Target, [ribosomal protein bS18]-alanine N-acetyltransferase from a Porticoccaceae bacterium: MLHSIRPMMNADLQQVCAIESACSASPWSRKQFELSLSDSKVIELDNHVVGFGILSSMLDQAELHNIAVHPDSQGMGLGAAILDYLLDHLAEQVRSIYLEVRLSNFRAIRLYQERGFAQVGERRDYYKTELGREDALLMCRQITTD
Binder, the starting design, a 74-residue minibinder: MSLLERFGITIVRDGDDFVVTLPPEPLSHRDFWEAYYEFRSDNRGSPDAERYVRAFARAYRALIARGVPGRFAR

Modelled complex:
Amino acid sequence: MLHSIRPMMNADLQQVCAIESACSASPWSRKQFELSLSDSKVIELDNHVVGFGILSSMLDQAELHNIAVHPDSQGMGLGAAILDYLLDHLAEQVRSIYLEVRLSNFRAIRLYQERGFAQVGERRDYYKTELGREDALLMCRQITTD
Amino acid sequence: MSLLERFGITIVRDGDDFVVTLPPEPLSHRDFWEAYYEFRSDNRGSPDAERYVRAFARAYRALIARGVPGRFAR
Repeated sequence: MLHSIRPMMNADLQQVCAIESACSASPWSRKQFELSLSDSKVIELDNHVVGFGILSSMLDQAELHNIAVHPDSQGMGLGAAILDYLLDHLAEQVRSIYLEVRLSNFRAIRLYQERGFAQVGERRDYYKTELGREDALLMCRQITTD
Repeated sequence: MSLLERFGITIVRDGDDFVVTLPPEPLSHRDFWEAYYEFRSDNRGSPDAERYVRAFARAYRALIARGVPGRFAR
């Protein structure tokens, strides 16, 4: 199955929001996607957007904000493809990449570990949810110039 | 009201630079970045843009440090 990855555009936002809502109990708003559009990529199968990823940088530091693949297209390595694309297109000055991930998201944590991310912190009961409180892991990948 | 104000994040000039200060209350990375993006958008084209980025980058380091409790989350 061939995929393509390209910059996210305003025309993608309806589908991106639909994917986000299908994947997250606490979805980003359309406004959040609009504000981060220049840091965002979409992945297409057969000219249909089926996933996205958002990675932003601030000087030598970056944050991976969000990766999602539509449930109907999961299990095909597309999340890894998006992550690899984002990592390959980092600004040259970036030396560290951070992310927060819910402790219960075992699939995402494994994916990040396979890509060189390691836990550097834990935020106990940081976010209040309708079901109570949920812990998050803070993970980091250092970018070496060796 | 701006997201910076809503989240208790302040920015003030200090000489030839700026200082961004986080609230004492817990602040998510999501809220920090959303507030920063709104500020950046509202100040597009400012001659101070590079100074803002440096100030926010320092604040981001402080935010990260809050999430790195003692060794191995104690």

The target is an enzyme that acetylates the N-terminal alanine of a ribosomal protein. The site used here mixes surfaces. Strand residues S56, S57, M58, E63 and H65 form its middle, with E100 and Y98 nearby. On one side lie W28, Q32, L35, S36 and the acidic D39; on another, L59, D60 and Q61. The binder covers it mainly with two helices, here called helix 2 (around positions 29 to 41) and helix 3 (around 53 to 64), plus a C-terminal loop.

Nothing here was measured in a laboratory: the structures and the binding effects are all computational predictions. Each round tries its replacements on the working design, the best so far. They are carried forward only if the prediction improves; otherwise they are dropped.

## Round 1: positions 37 and 68

The predicted outcome of Y to L at position 37 and V to I at position 68 is a gain in binding to the target, so both join the working design. On helix 2, Y37 packs against the target's L35 and S36 and hydrogen-bonds to D39 and S56; L37 keeps only the S36 contact. Nearby, however, the binder's R40 gains a salt bridge with D39, and E38 now packs on L35. Position 68, in the C-terminal loop, stays loosely placed near V120 and G121. The new salt bridge may repay what the tyrosine gave, but the two replacements are not separated.

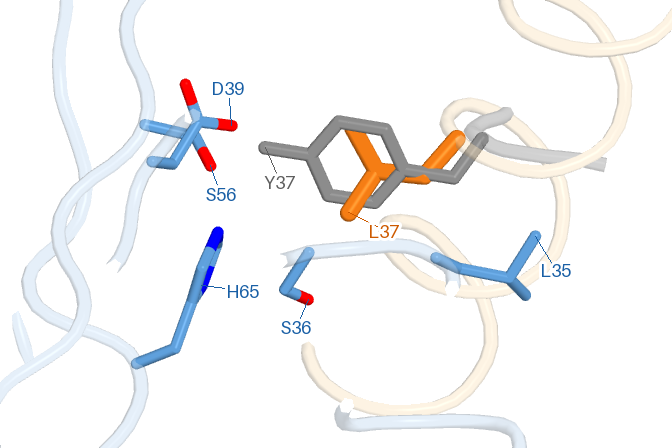
Y to L at position 37, with the old side chain in gray, the new one in orange and target residues L35, S36, D39, S56 and H65 in blue. These views use one predicted model apiece and draw its polar contacts as dashes; a bond that most other predictions lack is treated as absent in the text.

## Round 2: positions 27 and 37

L to Y at position 27 and L to Y at position 37 leave the binder a weaker one, by prediction. Y37 recovers its packing on L35 and S36 and its hydrogen bonds to D39 and S56. In the loop before helix 2, Y27 keeps a backbone hydrogen bond to the target's R123 and adds side-chain packing there. Yet R40 loses its salt bridge with D39, and S28 loses its contact with Y126. The lost charge pairing may outweigh the added contacts.

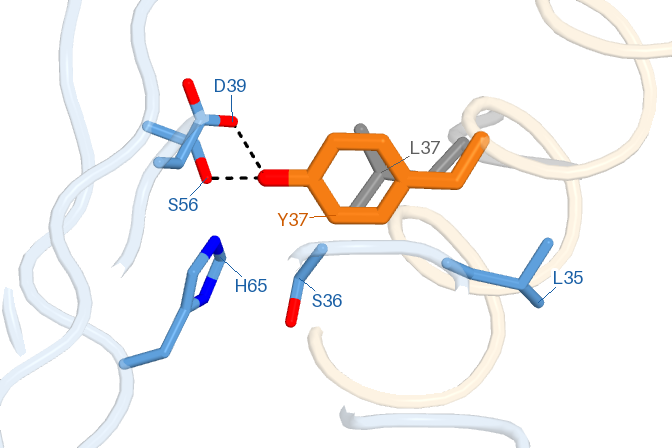
L to Y at position 37, near target residues L35, S36, D39, S56 and H65.

## Round 3: positions 61 and 69

In the computational screen, R to E at position 61 and P to K at position 69 are predicted to leave binding unchanged. R61, on helix 3, only grazes the target's D60 and Q61, and E61 grazes Q61 alone. In the loop, P69 lies loosely by V120 and G121, while K69 finds no lasting partner. Such light contact probably explains why even a reversed charge matters little at 61.

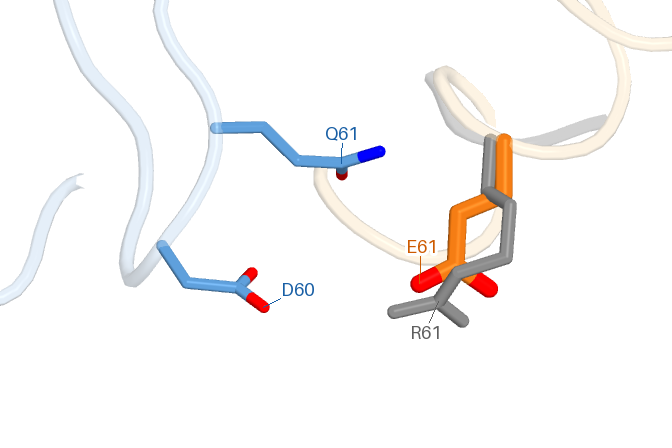
R to E at position 61, beside target residues D60 and Q61.

## Round 4: positions 33 and 60

After W to T at position 33 and Y to N at position 60, the binder is predicted to show a large loss in affinity relative to the working design. W33, on helix 2, lies across S56, S57, M58, E63 and H65 and hydrogen-bonds to E63; T33 touches only H65. Y60, on helix 3, packs on M58, Q61, E63 and Y98 and also hydrogen-bonds to E63; N60 keeps just a hydrogen bond to Q61. Two broad aromatic side chains give way to small polar ones, which likely strips the middle of the interface, though this round cannot divide the blame.

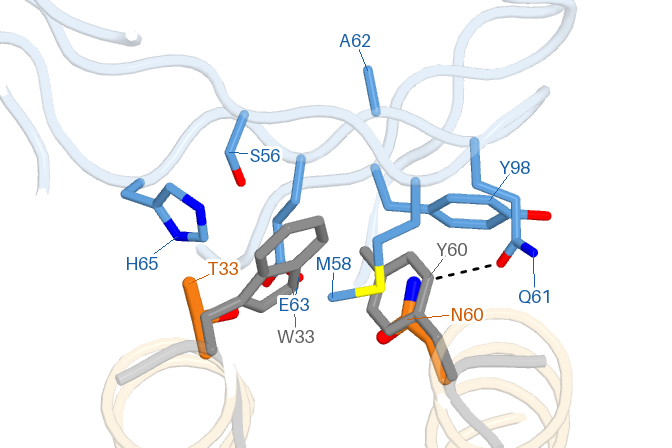
W to T at position 33 and Y to N at position 60, around target residues S56, M58, Q61, A62, E63, H65 and Y98.

## Round 5: positions 36 and 64

If Y to L at position 36 and I to L at position 64 go ahead, the working design is predicted to remain the better binder. The direct contacts look nearly intact: L36 still packs on M58, as Y36 does, and L64 keeps Y98 while adding L138. The losses are in neighbors, with the binder's F32 leaving M58, W33 leaving S57 and A57 leaving L59. The replacements may disturb how the helices settle, but the contacts do not settle the matter.

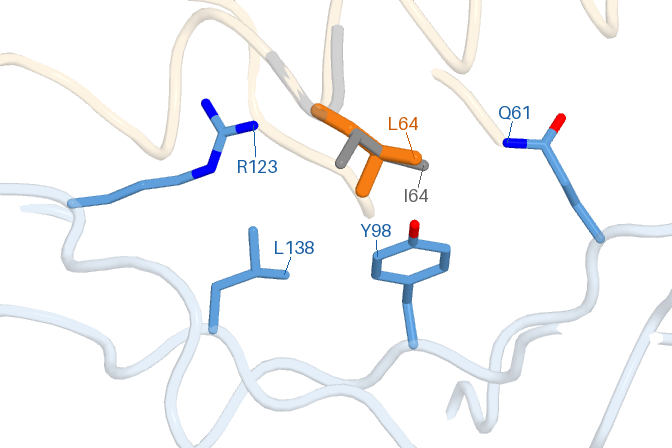
I to L at position 64, near target residues Q61, Y98, R123 and L138.

## Round 6: positions 53 and 56

It seems that the variant with V to F at position 53 and F to W at position 56 binds the target less strongly than the working design, according to the prediction. F53 still packs on M58 and L59, as V53 does, and W56 stays as marginal to M58 as F56. Elsewhere F32 loses M58, W33 loses S57 and E38 loses L35. Extra bulk on helix 3 is a plausible cause, since the larger side chains win no new target contact of their own.

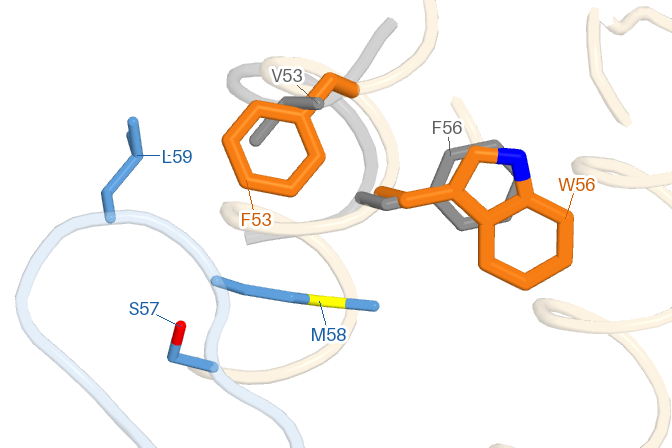
V to F at position 53 and F to W at position 56, near target residues S57, M58 and L59.

## Round 7: positions 29 and 33

The predicted outcome of H to E at position 29 and W to T at position 33 is a large loss of binding to the target. In the working design, H29 hydrogen-bonds to E63 and packs on E63 and E100, while W33 covers the strand residues from S56 to H65. The variant has no reliably predicted placement, so its contacts cannot be compared. A glutamate facing two target glutamates should be repelled, and W33 is lost as well.

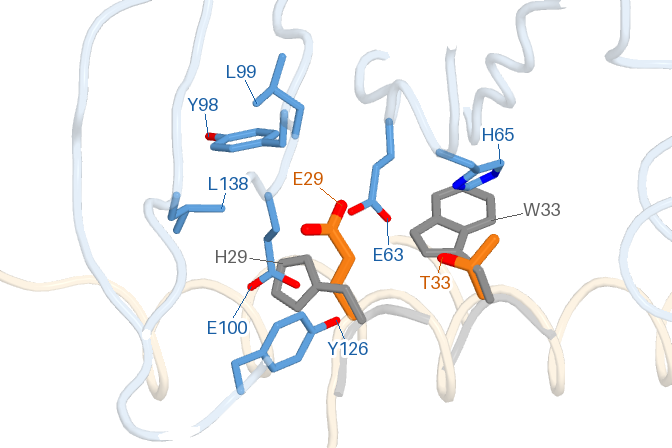
W to T at position 33 and H to E at position 29, with the variant laid onto the earlier design's pose, near target residues E63, H65, Y98, L99, E100, Y126 and L138.

## Round 8: positions 53 and 57

V to I at position 53 and A to I at position 57 leave the binder a weaker one, by prediction. I53 keeps V53's packing on M58 and L59, and I57 adds M58 to A57's contact with L59. Meanwhile S28 loses Y126 and F32 loses M58. As in round 6, added size on helix 3 may crowd the fit despite good local contacts.

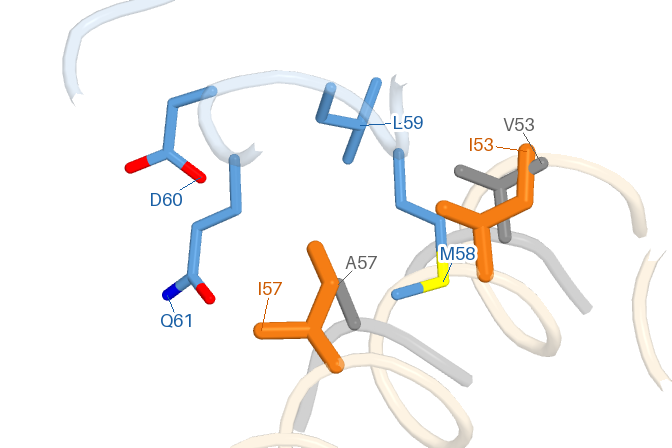
A to I at position 57 and V to I at position 53, near target residues M58, L59, D60 and Q61.

## Round 9: positions 30 and 34

In the computational screen, R to I at position 30 and E to F at position 34 are predicted to strengthen binding, and both are carried forward. On helix 2, R30 packs on W28 and hydrogen-bonds to Q32 and to the backbone of S26 and P27. I30 gives up those hydrogen bonds and packs on W28 and H65. E34 touches only Q32, whereas F34 packs on W28, Q32 and L35. Nonpolar side chains probably suit the greasy W28 and L35 better, though the pair is tested only together.

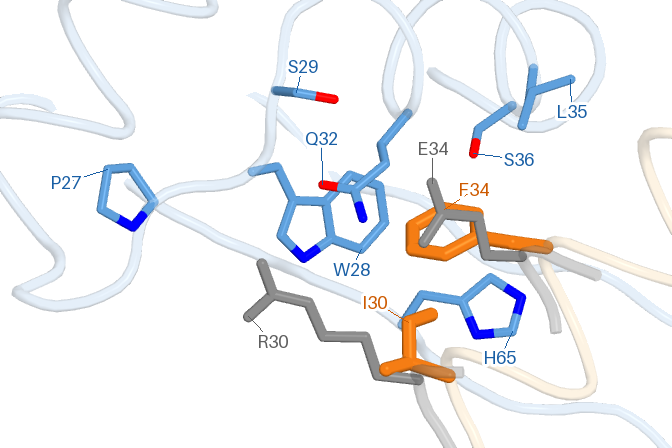
R to I at position 30 and E to F at position 34, near target residues P27, W28, S29, Q32, L35, S36 and H65.

## Round 10: positions 41 and 72

After S to Q at position 41 and F to Y at position 72, the binder is predicted to show parity in affinity with the working design. S41, at the end of helix 2, has no lasting target contact, and Q41 merely comes near L35. F72, in the C-terminal loop, packs on R102 and A136; Y72 holds neither. That loop contact appears to contribute little.

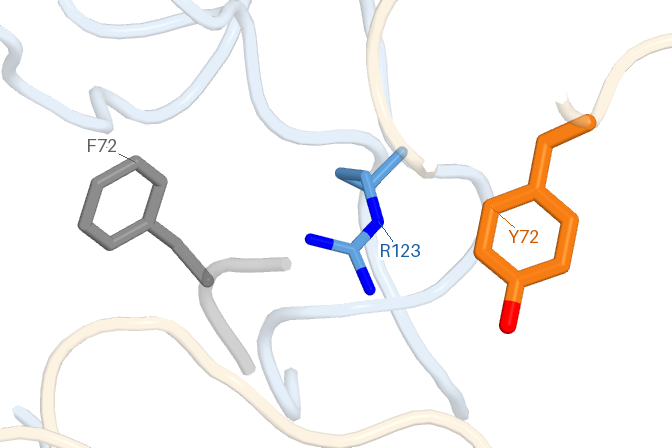
F to Y at position 72, with the old binder laid onto the new pose, near target residue R123.

## Round 11: positions 29 and 33

If H to L at position 29 and W to M at position 33 go ahead, the working design is predicted to remain the better binder. L29 loses the hydrogen bond to E63 and the packing on E63 and L138, keeping E100, to which its backbone now hydrogen-bonds. M33 holds M58 and H65 but loses S56, S57 and E63. Methionine is nonpolar but lacks tryptophan's broad ring and its hydrogen bond, a likely part of the cost.

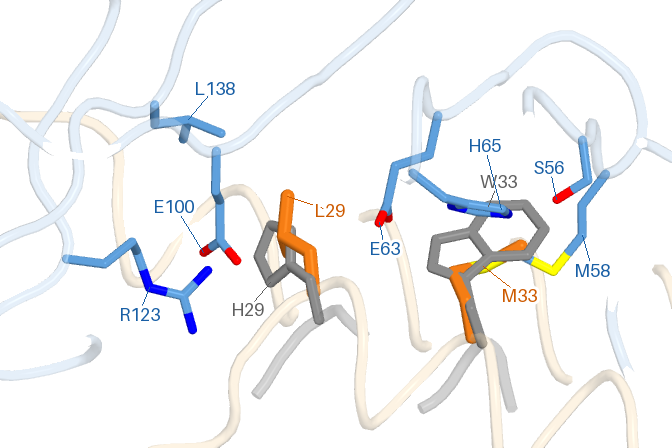
W to M at position 33 and H to L at position 29, near target residues S56, M58, E63, H65, E100, R123 and L138.

## Round 12: positions 56 and 72

It seems that the variant with F to H at position 56 and F to Q at position 72 binds the target about as strongly as the working design, by prediction. H56 sits at the same loose distance from M58 as F56. Q72 drops the packing on R102 and A136. Both positions seem to lie at the edge of what matters.

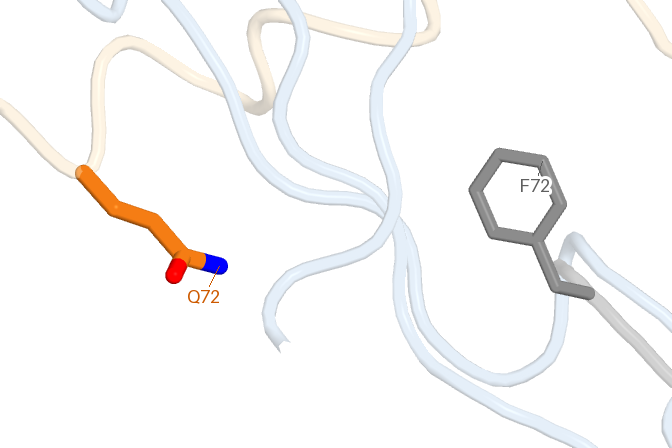
F to Q at position 72, with the old binder laid onto the new pose and no target residue close enough to be drawn.

## Round 13: positions 34 and 37

The predicted outcome of F to L at position 34 and L to E at position 37 is a loss of binding to the target. L34 keeps W28 and Q32 but loses L35. E37 trades L37's packing on S36 for a negative charge close to the target's D39. The binder also shifts on the surface, and R40 loses its hydrogen bond to S38. Repulsion between E37 and D39 is a likely contributor, alongside the smaller side chain at 34.

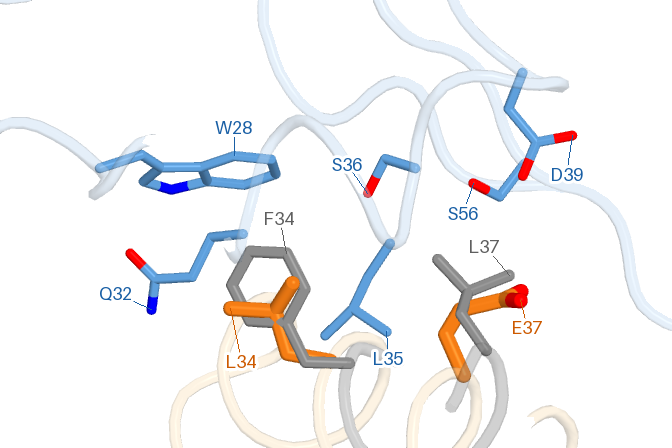
F to L at position 34 and L to E at position 37, near target residues W28, Q32, L35, S36, D39 and S56.

## Round 14: positions 57 and 61

A to V at position 57 and R to K at position 61 leave the binder an equally good one, by prediction. A57 makes a backbone hydrogen bond to Q61; V57 packs on M58 and L59 instead. K61 packs on Q61 just as R61 does, and keeps the positive charge. One kind of contact at 57 seems to stand in for the other.

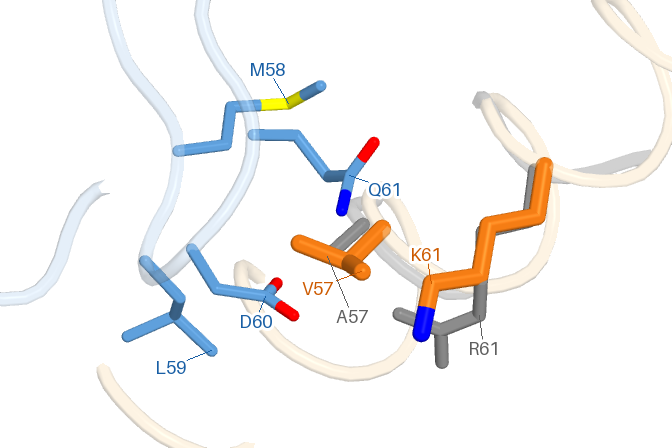
A to V at position 57 and R to K at position 61, near target residues M58, L59, D60 and Q61.

## Round 15: positions 29 and 67

In the computational screen, H to L at position 29 and G to I at position 67 are predicted to leave binding unchanged. L29 still packs on E63 and E100 but loses the hydrogen bond to E63 and the contact with L138. In the loop, G67 only skirts L138, while I67 packs on G121, R123 and L138. The new nonpolar contact may offset the loss at 29.

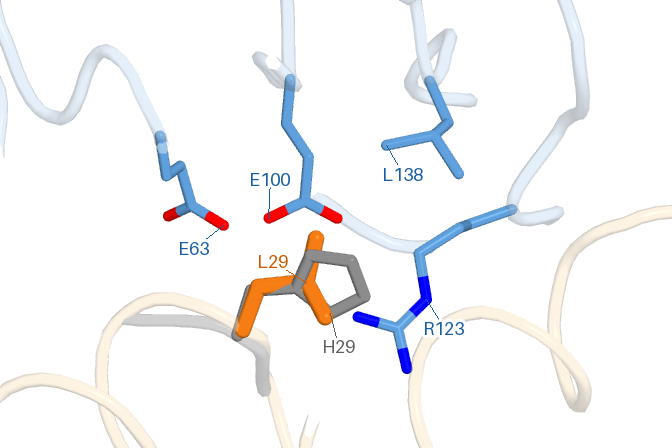
H to L at position 29, near target residues E63, E100, R123 and L138.

## Round 16: positions 61 and 67

After R to K at position 61 and G to I at position 67, the binder is predicted to show parity in affinity with the working design. K61 again matches R61's packing on Q61. I67 packs on G121 and L138, where G67 hardly reaches. Extra contact at this edge brings no visible benefit.

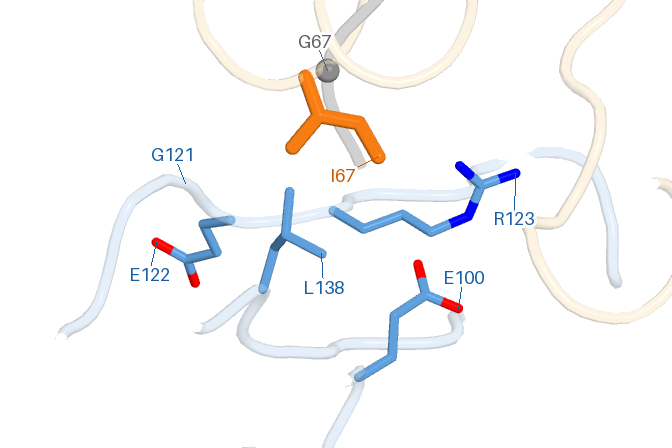
G to I at position 67, near target residues E100, G121, E122, R123 and L138.

## Round 17: positions 60 and 73

If Y to F at position 60 and A to N at position 73 go ahead, the working design is predicted to be matched as a binder of the target. F60 keeps the packing on M58, Q61 and E63 but loses Y98 and the hydrogen bond to E63. A73, near the end of the loop, is only close to R102, and N73 has no lasting contact. The aromatic ring at 60 may matter more than its hydroxyl.

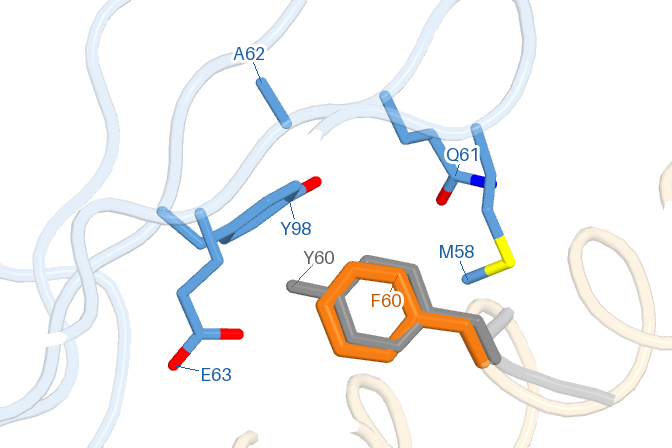
Y to F at position 60, near target residues M58, Q61, A62, E63 and Y98.

## Round 18: positions 61 and 68

It seems that the variant with R to S at position 61 and I to N at position 68 binds the target about as strongly as the working design, by prediction. S61 swaps packing on Q61 for a hydrogen bond to it. N68 loses I68's packing on L138 and lies loosely by G121. Both are peripheral contacts, which probably explains the tolerance.

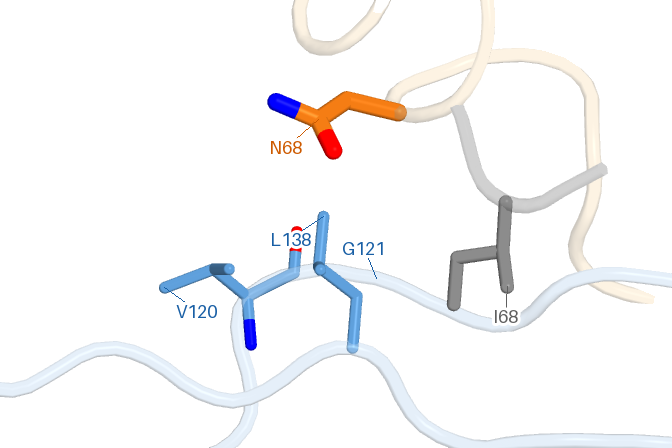
I to N at position 68, with the old binder laid onto the new pose, near target residues V120, G121 and L138.

## Round 19: positions 68 and 72

The predicted outcome of I to W at position 68 and F to E at position 72 is no real change in binding to the target. W68 packs on G121, E122, R123 and L138, well beyond I68's contact with L138. E72 loses the packing on R102 and A136. The gain and the loss may cancel, or neither may count for much.

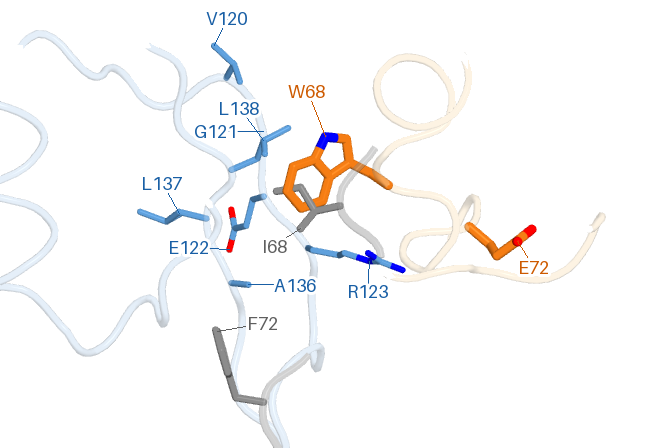
I to W at position 68 and F to E at position 72, near target residues V120, G121, E122, R123, A136, L137 and L138.

## The design after the last round

The best design is the one that left round 9, carrying L37, I68, I30 and F34, and it is predicted to bind better than the start: MSLLERFGITIVRDGDDFVVTLPPEPLSHIDFWFAYLEFRSDNRGSPDAERYVRAFARAYRALIARGIPGRFAR

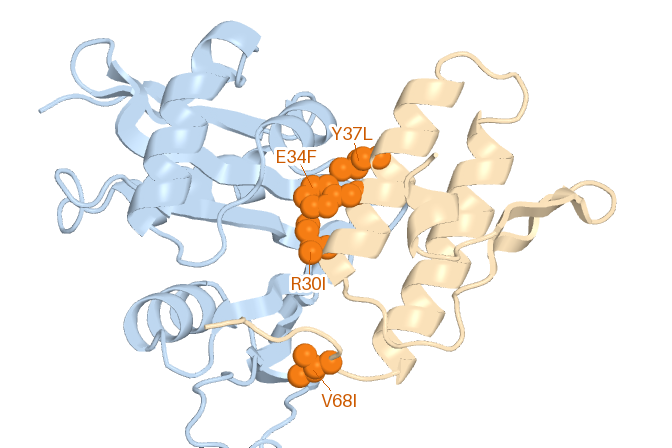
The whole final complex, with the target in pale blue, the binder in pale orange and the side chains that differ from the start as orange spheres.

## What this target wants from a binder

The predictions favor a large aromatic side chain at position 33, over M58, H65 and E63. Every round that replaces W33 loses, though always with a partner change. Position 60 also favors an aromatic ring, and phenylalanine appears to serve as well as tyrosine. At 29, histidine or leucine can work, but glutamate is a poor prospect beside E63 and E100.

Along the rest of helix 2, nonpolar side chains at 30 and 34 suit W28 and L35, with phenylalanine the best supported choice at 34. Leucine is favored at 37, leaving R40 to pair with D39; an acidic residue near D39 is best avoided. On helix 3, valine at 53 is the safe choice, because both larger replacements sit in losing pairs. Position 57 accepts alanine or valine, while isoleucine is doubtful. Y36 and I64 are best kept, since changing them together costs binding.

Positions 61, 68 and 72 tolerate varied chemistry in the predictions, so they offer freedom for other goals but little promise of stronger binding. More contacts alone are a poor guide: what the predictions reward is a well-fitted aromatic and nonpolar center, with charges placed opposite their partners.